# Nanobody edits against a Bradyrhizobium DUF6894 domain-containing protein

Target, the DUF6894 domain-containing protein: MPRYYFDSRDNEKFVSDEIGVEVASLQEVKTLASTAMAELARDVLPGSVARRLAIEVRDEFGLLLSVCLRFEIEPARQIT

Starting nanobody (VHH), numbered sequentially along the chain: EVQLVESGGGLVQAGGSLRLSCVASGITRISAIMAWYRQPPGNERDWVATIYGDITNYADSVKGRFTVSRDNAKNTLYLQMNSLEPEDTATYYCWDLHRKIWGQGTLVTVSS

The two are predicted to dock like this:
Amino acid sequence: MPRYYFDSRDNEKFVSDEIGVEVASLQEVKTLASTAMAELARDVLPGSVARRLAIEVRDEFGLLLSVCLRFEIEPARQIT
Amino acid sequence: EVQLVESGGGLVQAGGSLRLSCVASGITRISAIMAWYRQPPGNERDWVATIYGDITNYADSVKGRFTVSRDNAKNTLYLQMNSLEPEDTATYYCWDLHRKIWGQGTLVTVSS
């Protein structure tokens, strides 16, 4: 079963996955990366005004795919 | 503050079993991606097992003997260790891959 690594990126902060997980299908890889993104967002977005997040999935050949999230609070009018 | 606390370590004879627990506090749930590591005396910290969702993965040295599981209602990660050998002696740590936090460790000693 192929092994995939789920690196995380939070603006300039990067943390590599040194462990990896063996996963049977690409569809499952996408689901797990999306799940990791949802958890990252839950942890870091409250209190943020703008943020860029990524889960970057690697295999033995390098970067395979990224799940990206771009977060902004956009005021509709001036806020004091 | 999020903290992970391992427990269940102790002294056991070769061939015996132990179940380790890792309890998360300061959060309402443990992360979907969790792992167990171990650090044998005088050695580097080695990967043991990873769990996320229903998928589990094990180091070759523990396959068939160790089982990782979780109880989301209790915010607890488990490591069931069977057929223990002296080379399994180590401090065992749980790891939240997403939050990048370690537990404090629990010592397992397997006597021959």
């Amino acid at each position: 079963m192929p092994r995939y690594y789920f690196d995380s990126r939070d603006n300039e902060k990067f943390v590599s996955d040194e462990i990896g997980v063996e996963v049977a299908s690409l569809q499952e890889v996408k689901t797990l990366a999306s799940t990791a993104m949802a958890e990252l967002a839950r942890d870091v977005l409250p209190g943020s005004v703008a943020r860029r997040l990524a889960i970057e999935v690697r295999d033995e050949f390098g970067l395979l795919l990224s799940v990206c999230l771009r977060f902004e609070i956009e005021p509709a009018r001036q806020i004091t | 503050e999020v903290q992970l606390v391992e427990s269940g370590g102790g002294l056991v004879q070769a061939g015996g079993s132990l179940r380790l627990s890792c309890v998360a506090s300061g959060i309402t749930r443990i992360s979907a991606i969790m792992a167990w590591y171990r650090q044998p005396p005088g050695n580097e910290r080695d990967w043991v097992a990873t769990i996320y969702g229903d998928i589990t993965n094990y180091a070759d040295s523990v396959k068939g003997r160790f089982t990782v599981s979780r109880d989301n209602a209790k915010n607890t990660l488990y490591l069931q260790m069977n057929s223990l050998e002296p080379e399994d002696t180590a401090t065992y740590y749980c790891w939240d891959l997403h939050r990048k936090i370690w537990g404090q460790g629990t010592l397992v000693t397997v006597s021959s």

Every structure and binding outcome described here was predicted by computation, and none was measured.

## Step 1: H98Y

H98, in the binder's CDR3, rested against the target's helical residues E39 and L40. With tyrosine there, predicted binding was stronger, and this design became the current lead. Y98 hydrogen-bonded to the backbone of target F6 and lay against target S8 and I55. The longer ring and its hydroxyl probably let it reach the strands and anchor there.

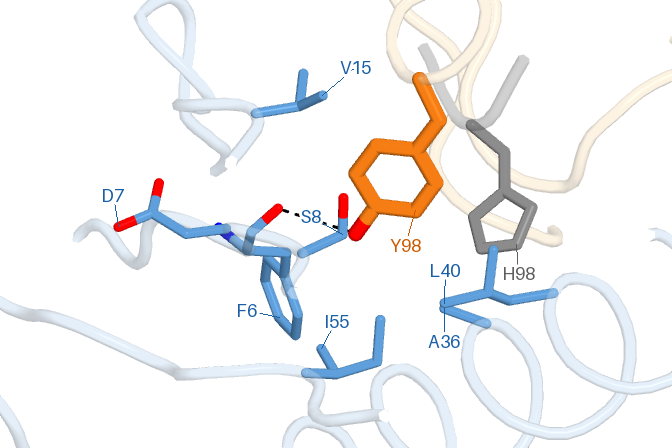
H98Y near target F6, S8, L40 and I55, with the old side chain gray, the new one orange and target residues blue. Only one of the repeated predictions is pictured each time, with dashes for its possible hydrogen bonds; the discussion ignores those that don't recur across predictions.

## Step 2: N57Y

The binder's CDR2 residue N57 hydrogen-bonded to the backbone of target G20 and touched V21. Predicted affinity fell sharply, and the edit was dropped. The nanobody adopted a different pose, in which Y57 contacted and hydrogen-bonded to target E28. A bulky ring may not fit where the small amide met the target loop.

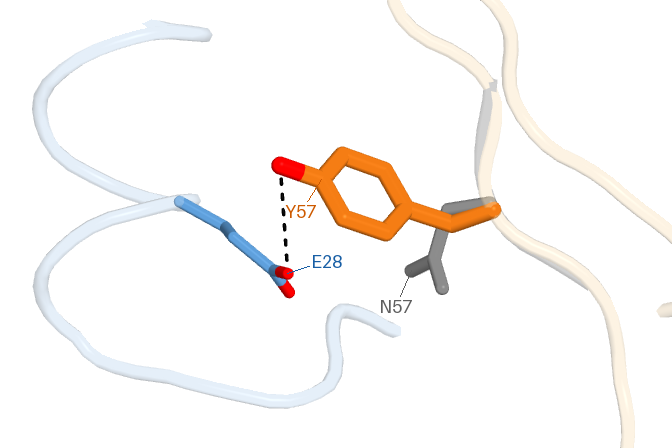
N57Y with target E28.

## Step 3: R29K + A35V

In the binder's CDR1, R29 formed a salt bridge with target E39 while sitting near the like-charged R42, and A35 grazed target I19. The pair was computed to be unfavorable and was not kept. V35 made fuller contact with I19, but K29 lay against R42 without the salt bridge. Keeping the repulsion while losing the attraction may explain the result, though neither edit was tested alone.

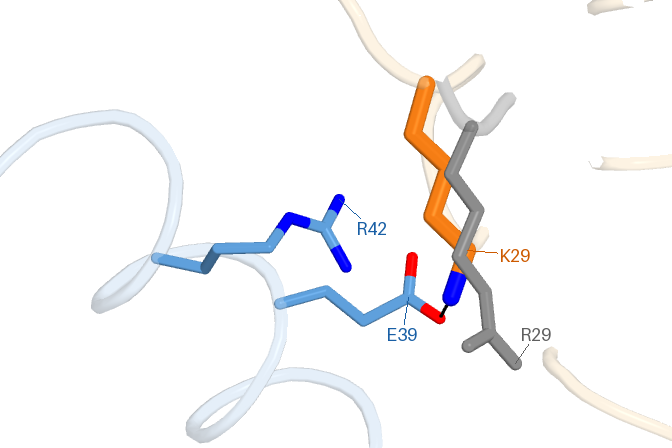
R29K with target E39 and R42.

## Step 4: A32S + Y52F + Y98R

Binder A32, in CDR1, made a backbone hydrogen bond to target E39. Y52, in CDR2, lay among target F6, V21 and L32 and hydrogen-bonded to D17 and the G20 backbone, while Y98 held the F6 backbone. Predicted binding was much weaker, so the current lead stood.

In a shifted pose, S32 added a hydrogen bond to E39, and R98 formed salt bridges with E39 and D43. However, F52 kept only V21 and L32, and the bond to F6 was gone. The new charge pairs apparently could not replace what the tyrosines had supplied.

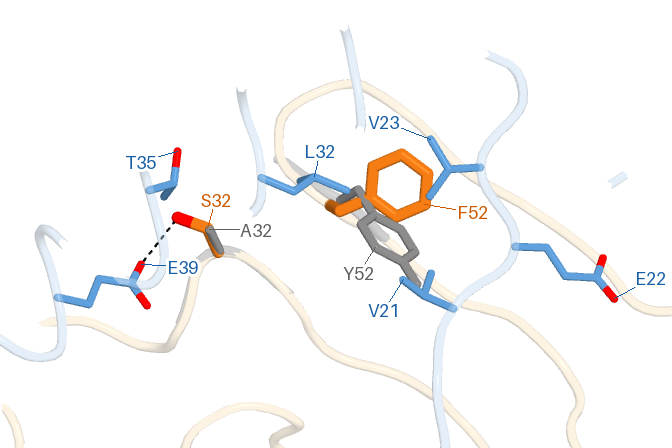
Y52F and A32S with target V21, L32, T35 and E39.

## Step 5: Y52K

This edit changed only the binder's Y52, the ring set against target F6, V21 and L32. Predicted affinity dropped steeply, and tyrosine stayed. No reliable pose emerged, so new contacts could not be read. A flexible, charged lysine is probably a poor substitute for a ring in such a hydrophobic patch.

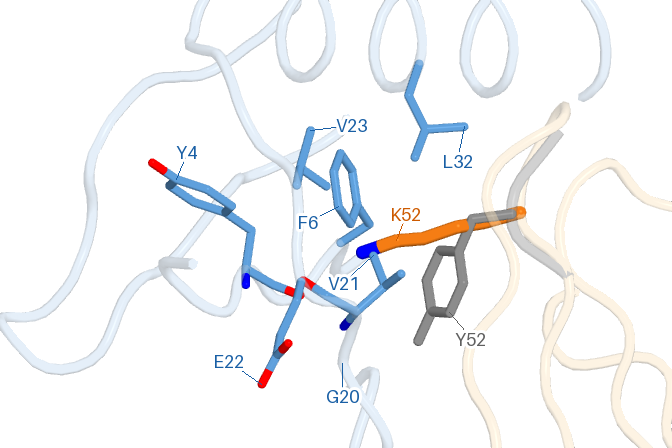
Y52K with target F6, G20, V21 and L32.

## Step 6: T28P + Y52F + N57S

Binder T28, in CDR1, only brushed target R42, while Y52 and N57 both hydrogen-bonded to the backbone of target G20. The combination was computed to be strongly unfavorable and was discarded. The complex could not be modelled with confidence. Removing the tyrosine hydroxyl and the asparagine amide together may have loosened CDR2 from the target loop.

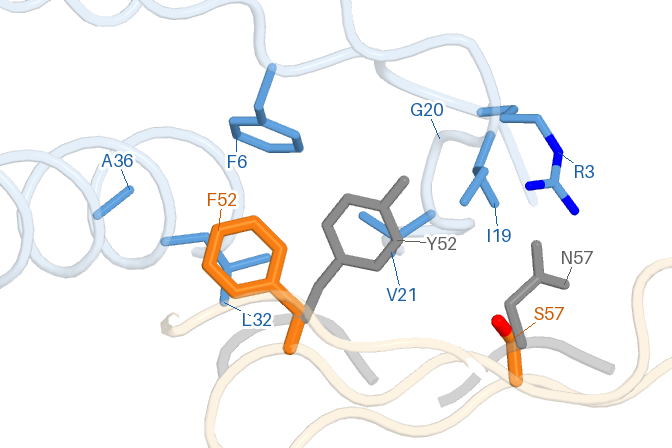
Y52F and N57S with target F6, G20, V21 and L32.

## Step 7: Y52F + N57S

The same CDR2 edits were made with binder T28 intact, again replacing the residues that held target G20 and V21. Predicted binding was far weaker, and the current lead was unchanged. The pose shifted, leaving F52 against target A36 and S57 scarcely reaching V21. This pair was thus damaging without the proline, plausibly through its lost hydrogen bonds.

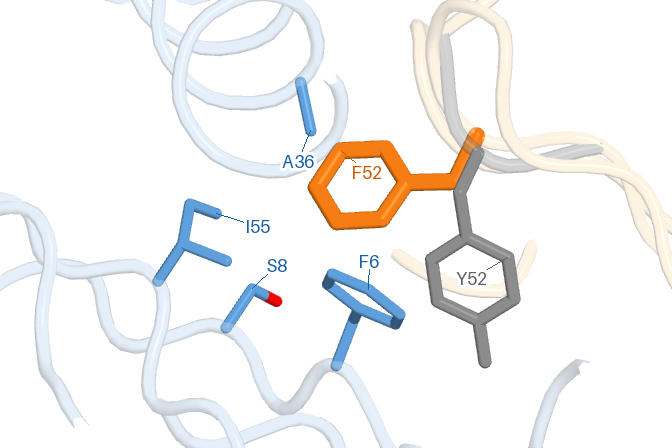
Y52F with target F6, S8, A36 and I55.

## Step 8: T28P + I30L + A32P

All three edits fell in the binder's CDR1, where T28 skimmed target R42, I30 skimmed E39, and A32 bonded to E39 through its backbone. Predicted affinity rose, and all three were carried into the current lead.

P28 met target D43, P32 settled against A36 and L40, and L30 made no consistent contact. Binder Y52 also traded its bonds to D17 and G20 for one to the backbone of target L32. The prolines may have stiffened the loop and given it a nonpolar face against the helix, but their separate contributions are unknown.

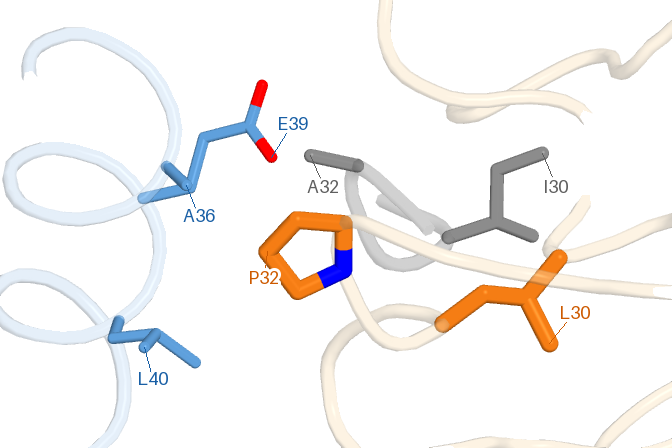
A32P and I30L with target A36, E39 and L40.

## Step 9: R29T + N57K + W95M

Binder R29 now lay against target R42 and D43, and N57 touched V21 and bonded to the E22 backbone. W95, in CDR3, had marginal contact with target I19. These edits were expected to reduce affinity greatly and were rejected. With no dependable pose, the cause remained unclear, since three separate parts of the interface had changed at once.

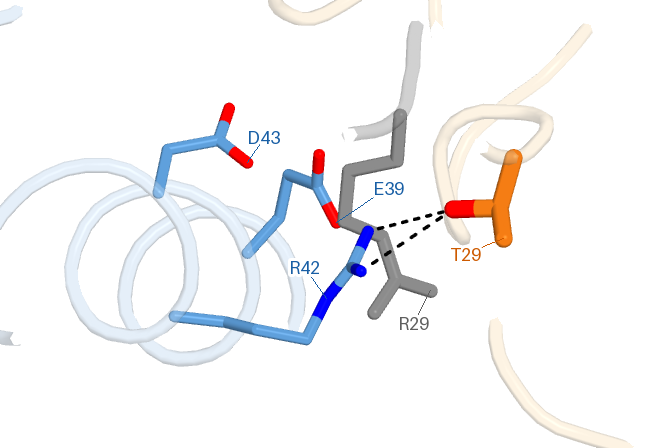
R29T with target E39, R42 and D43.

## Step 10: A35E + I55N + Y98E

Binder A35 sat at the edge of target I19, and the binder's I55, in CDR2, touched target L32. Y98 contacted target F6, S8, L40 and I55. Predicted binding weakened drastically, and none of the edits was retained. The variant had no trustworthy placement. All three put polar or charged groups against hydrophobic surface, and the glutamates may also have been repelled by nearby target acids.

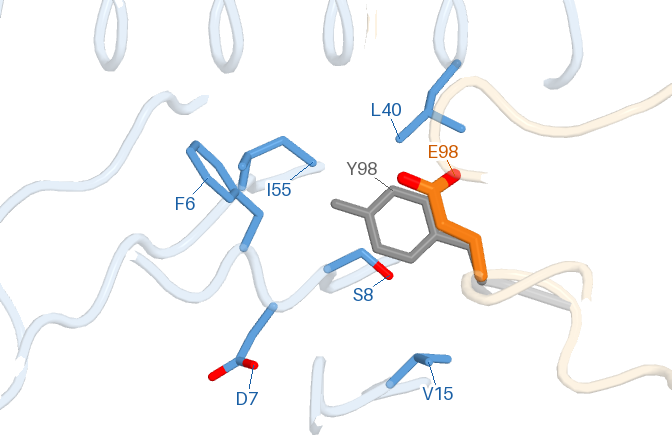
Y98E with target F6, S8, L40 and I55.

## Step 11: P28D + Y52F + Y98L

Binder P28 touched target D43, while Y52 and Y98 hydrogen-bonded to the backbones of target L32 and F6, respectively. Predicted affinity fell a long way, leaving the current lead in place. In a shifted pose, D28 gained a salt bridge with target R42, but F52 kept only L32, and L98 withdrew to E39 and L40. As in step 4, a new salt bridge seemed a poor exchange for the tyrosine contacts.

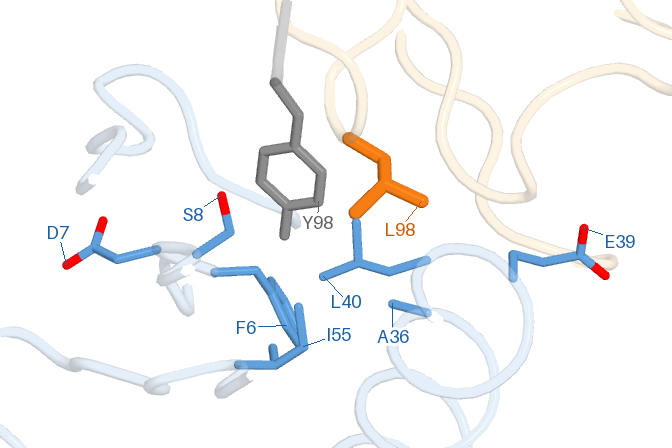
Y98L with target F6, S8, E39 and L40.

## Step 12: I33M

The binder's CDR1 residue I33 made only glancing contact with target F6 and D17. Methionine was computed to be unfavorable and was not adopted. M33 did reach target F6 and L32, but binder Y52 moved back toward D17, and both it and Y98 lost their bonds to the target backbone. The longer side chain probably crowded its neighbors.

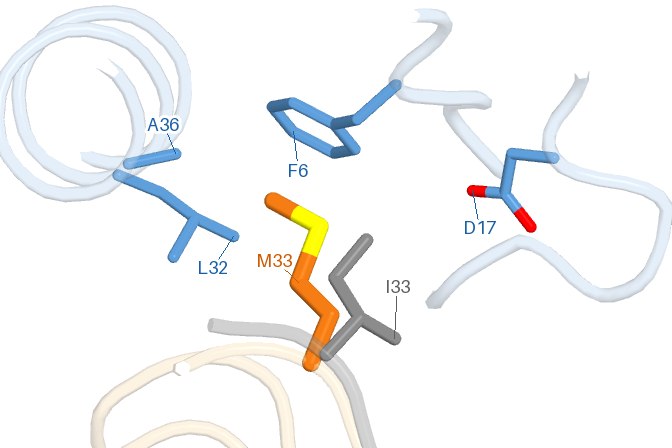
I33M with target F6, D17, L32 and A36.

## Step 13: R29K + T50E

Binder R29 lay beside target R42 and D43, and T50, in CDR2, rested on target V21. Predicted binding was much weaker, and both edits were set aside. No convincing pose was found. Burying a carboxylate against valine would be costly, although K29, also present in step 3, may have contributed.

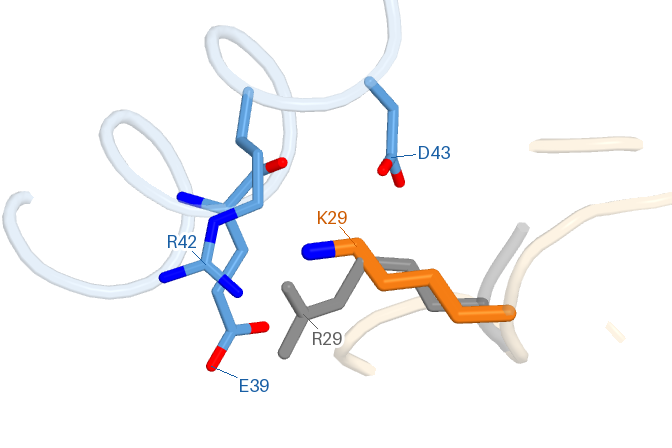
R29K with target E39, R42 and D43.

## Step 14: Y52H + W95Y

Binder Y52 contacted target F6, V21, L32 and A36 and bonded to the L32 backbone, while W95 hardly reached target I19. The pair was expected to enhance affinity, and it became the current lead.

H52 kept a ring against F6 and L32, though without the hydrogen bond. Y95 closed onto I19, as did binder L97. Better enclosure of I19 is a plausible explanation, but the histidine could have been either helpful or merely tolerated.

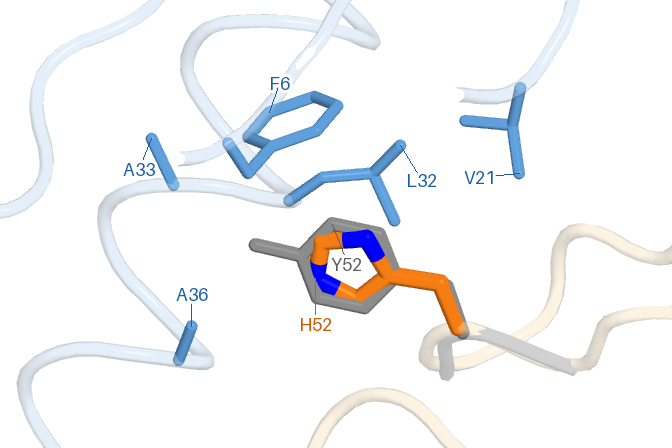
Y52H with target F6, V21, L32 and A36.

## Step 15: R29G + Y98F

Binder R29 now formed a salt bridge with target D43, and Y98 still bonded to the F6 backbone. Predicted affinity fell heavily, so both were retained. The model gave no secure pose. Glycine removed the charge and phenylalanine the hydroxyl, and either loss could have mattered.

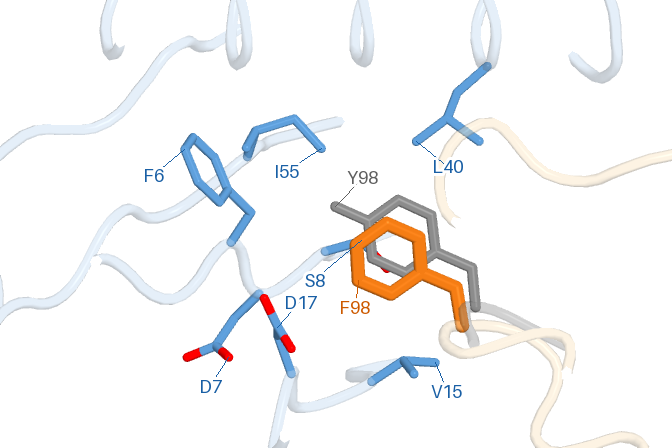
Y98F with target F6, S8, L40 and I55.

## Step 16: H52Y + Y98H

These edits restored the binder's starting residues where H52 touched target F6 and L32 and Y98 held the F6 backbone. The reversal was computed to be highly unfavorable and was not kept. The binder's placement was uncertain. Step 1 suggests that losing Y98 was partly responsible, though Y52 may also have suited the altered surroundings less well.

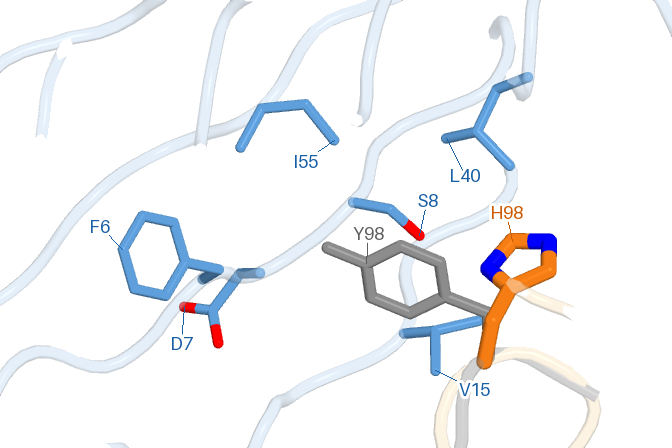
Y98H with target F6, S8, L40 and I55.

## Step 17: T50S + I55L + Y98F

Binder T50 touched target V21, binder I55 touched V21 and L32, and Y98 supplied its bond to F6. Predicted binding was weaker, and the current lead held. S50 moved to target I19, and L55 exchanged L32 for V23. F98 stayed against target S8 and I55 but lost L40 and the hydrogen bond. Binder H52 slid from L32 toward D17 and G20, so a looser hold on the target's helices may have added to the cost of the missing hydroxyl.

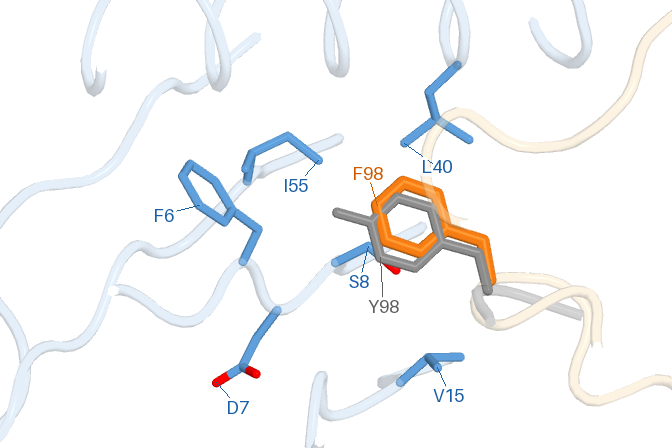
Y98F with target F6, S8, L40 and I55.

## Step 18: I55G

The binder's I55 spanned target V21 and L32. Glycine was expected to reduce affinity severely, and isoleucine stayed. No credible pose resulted. Deleting the side chain presumably uncovered the hydrophobic patch and made CDR2 more flexible.

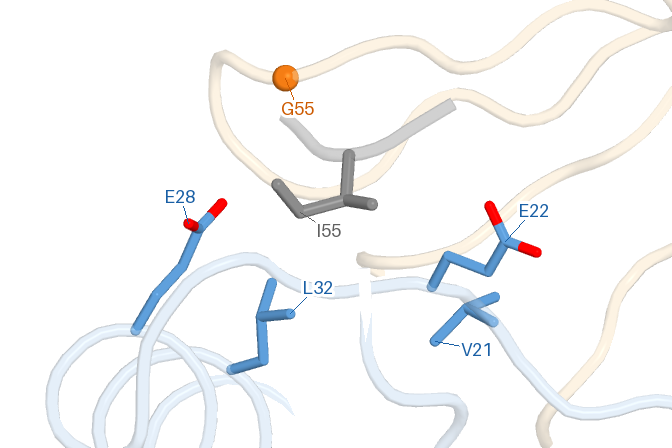
I55G with target V21, E22, E28 and L32.

## The resulting design

The best design was the one from step 14, carrying T28P + I30L + A32P + Y52H + W95Y + H98Y. Its predicted binding was far stronger than that of the starting nanobody, and its interface was modelled with confidence.

Final sequence: EVQLVESGGGLVQAGGSLRLSCVASGIPRLSPIMAWYRQPPGNERDWVATIHGDITNYADSVKGRFTVSRDNAKNTLYLQMNSLEPEDTATYYCYDLYRKIWGQGTLVTVSS

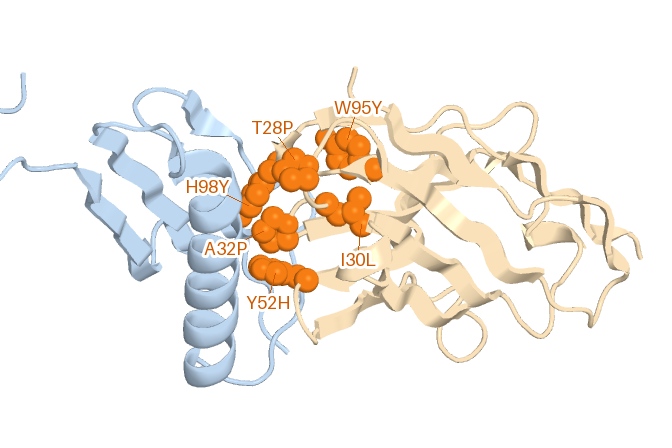
The whole final complex, with the target pale blue, the binder pale orange and side chains that differ from the start as orange spheres.

## What the predictions favor

The predictions favor tyrosine at binder position 98, with its ring against target S8, L40 and I55 and a hydrogen bond to the F6 backbone. Every variant that replaced it had weaker predicted binding, although each carried other edits too.

The target's hydrophobic patch at F6, V21 and L32 was best covered by binder T50, a ring at 52 and isoleucine at 55. Histidine at 52 was favored together with Y95, whereas phenylalanine appeared only in unfavorable combinations. Beside them, the compact N57 bonded to the target loop's backbone. Target I19 was enclosed by the binder's framework residues Y37 and W47 along with Y95 and L97.

Along the target helix, the favored CDR1 carried prolines at 28 and 32, the latter covering A36 and L40. Binder R29 and R99 paired with target D43, and K100 held V15 and the S16 backbone.

The predictions argue against lysine at binder position 52, glycine at 55, tyrosine at 57 and methionine at 33, each unfavorable on its own. More tentatively, they discourage placing acids against the hydrophobic surface or trading ring contacts and backbone hydrogen bonds for extra salt bridges.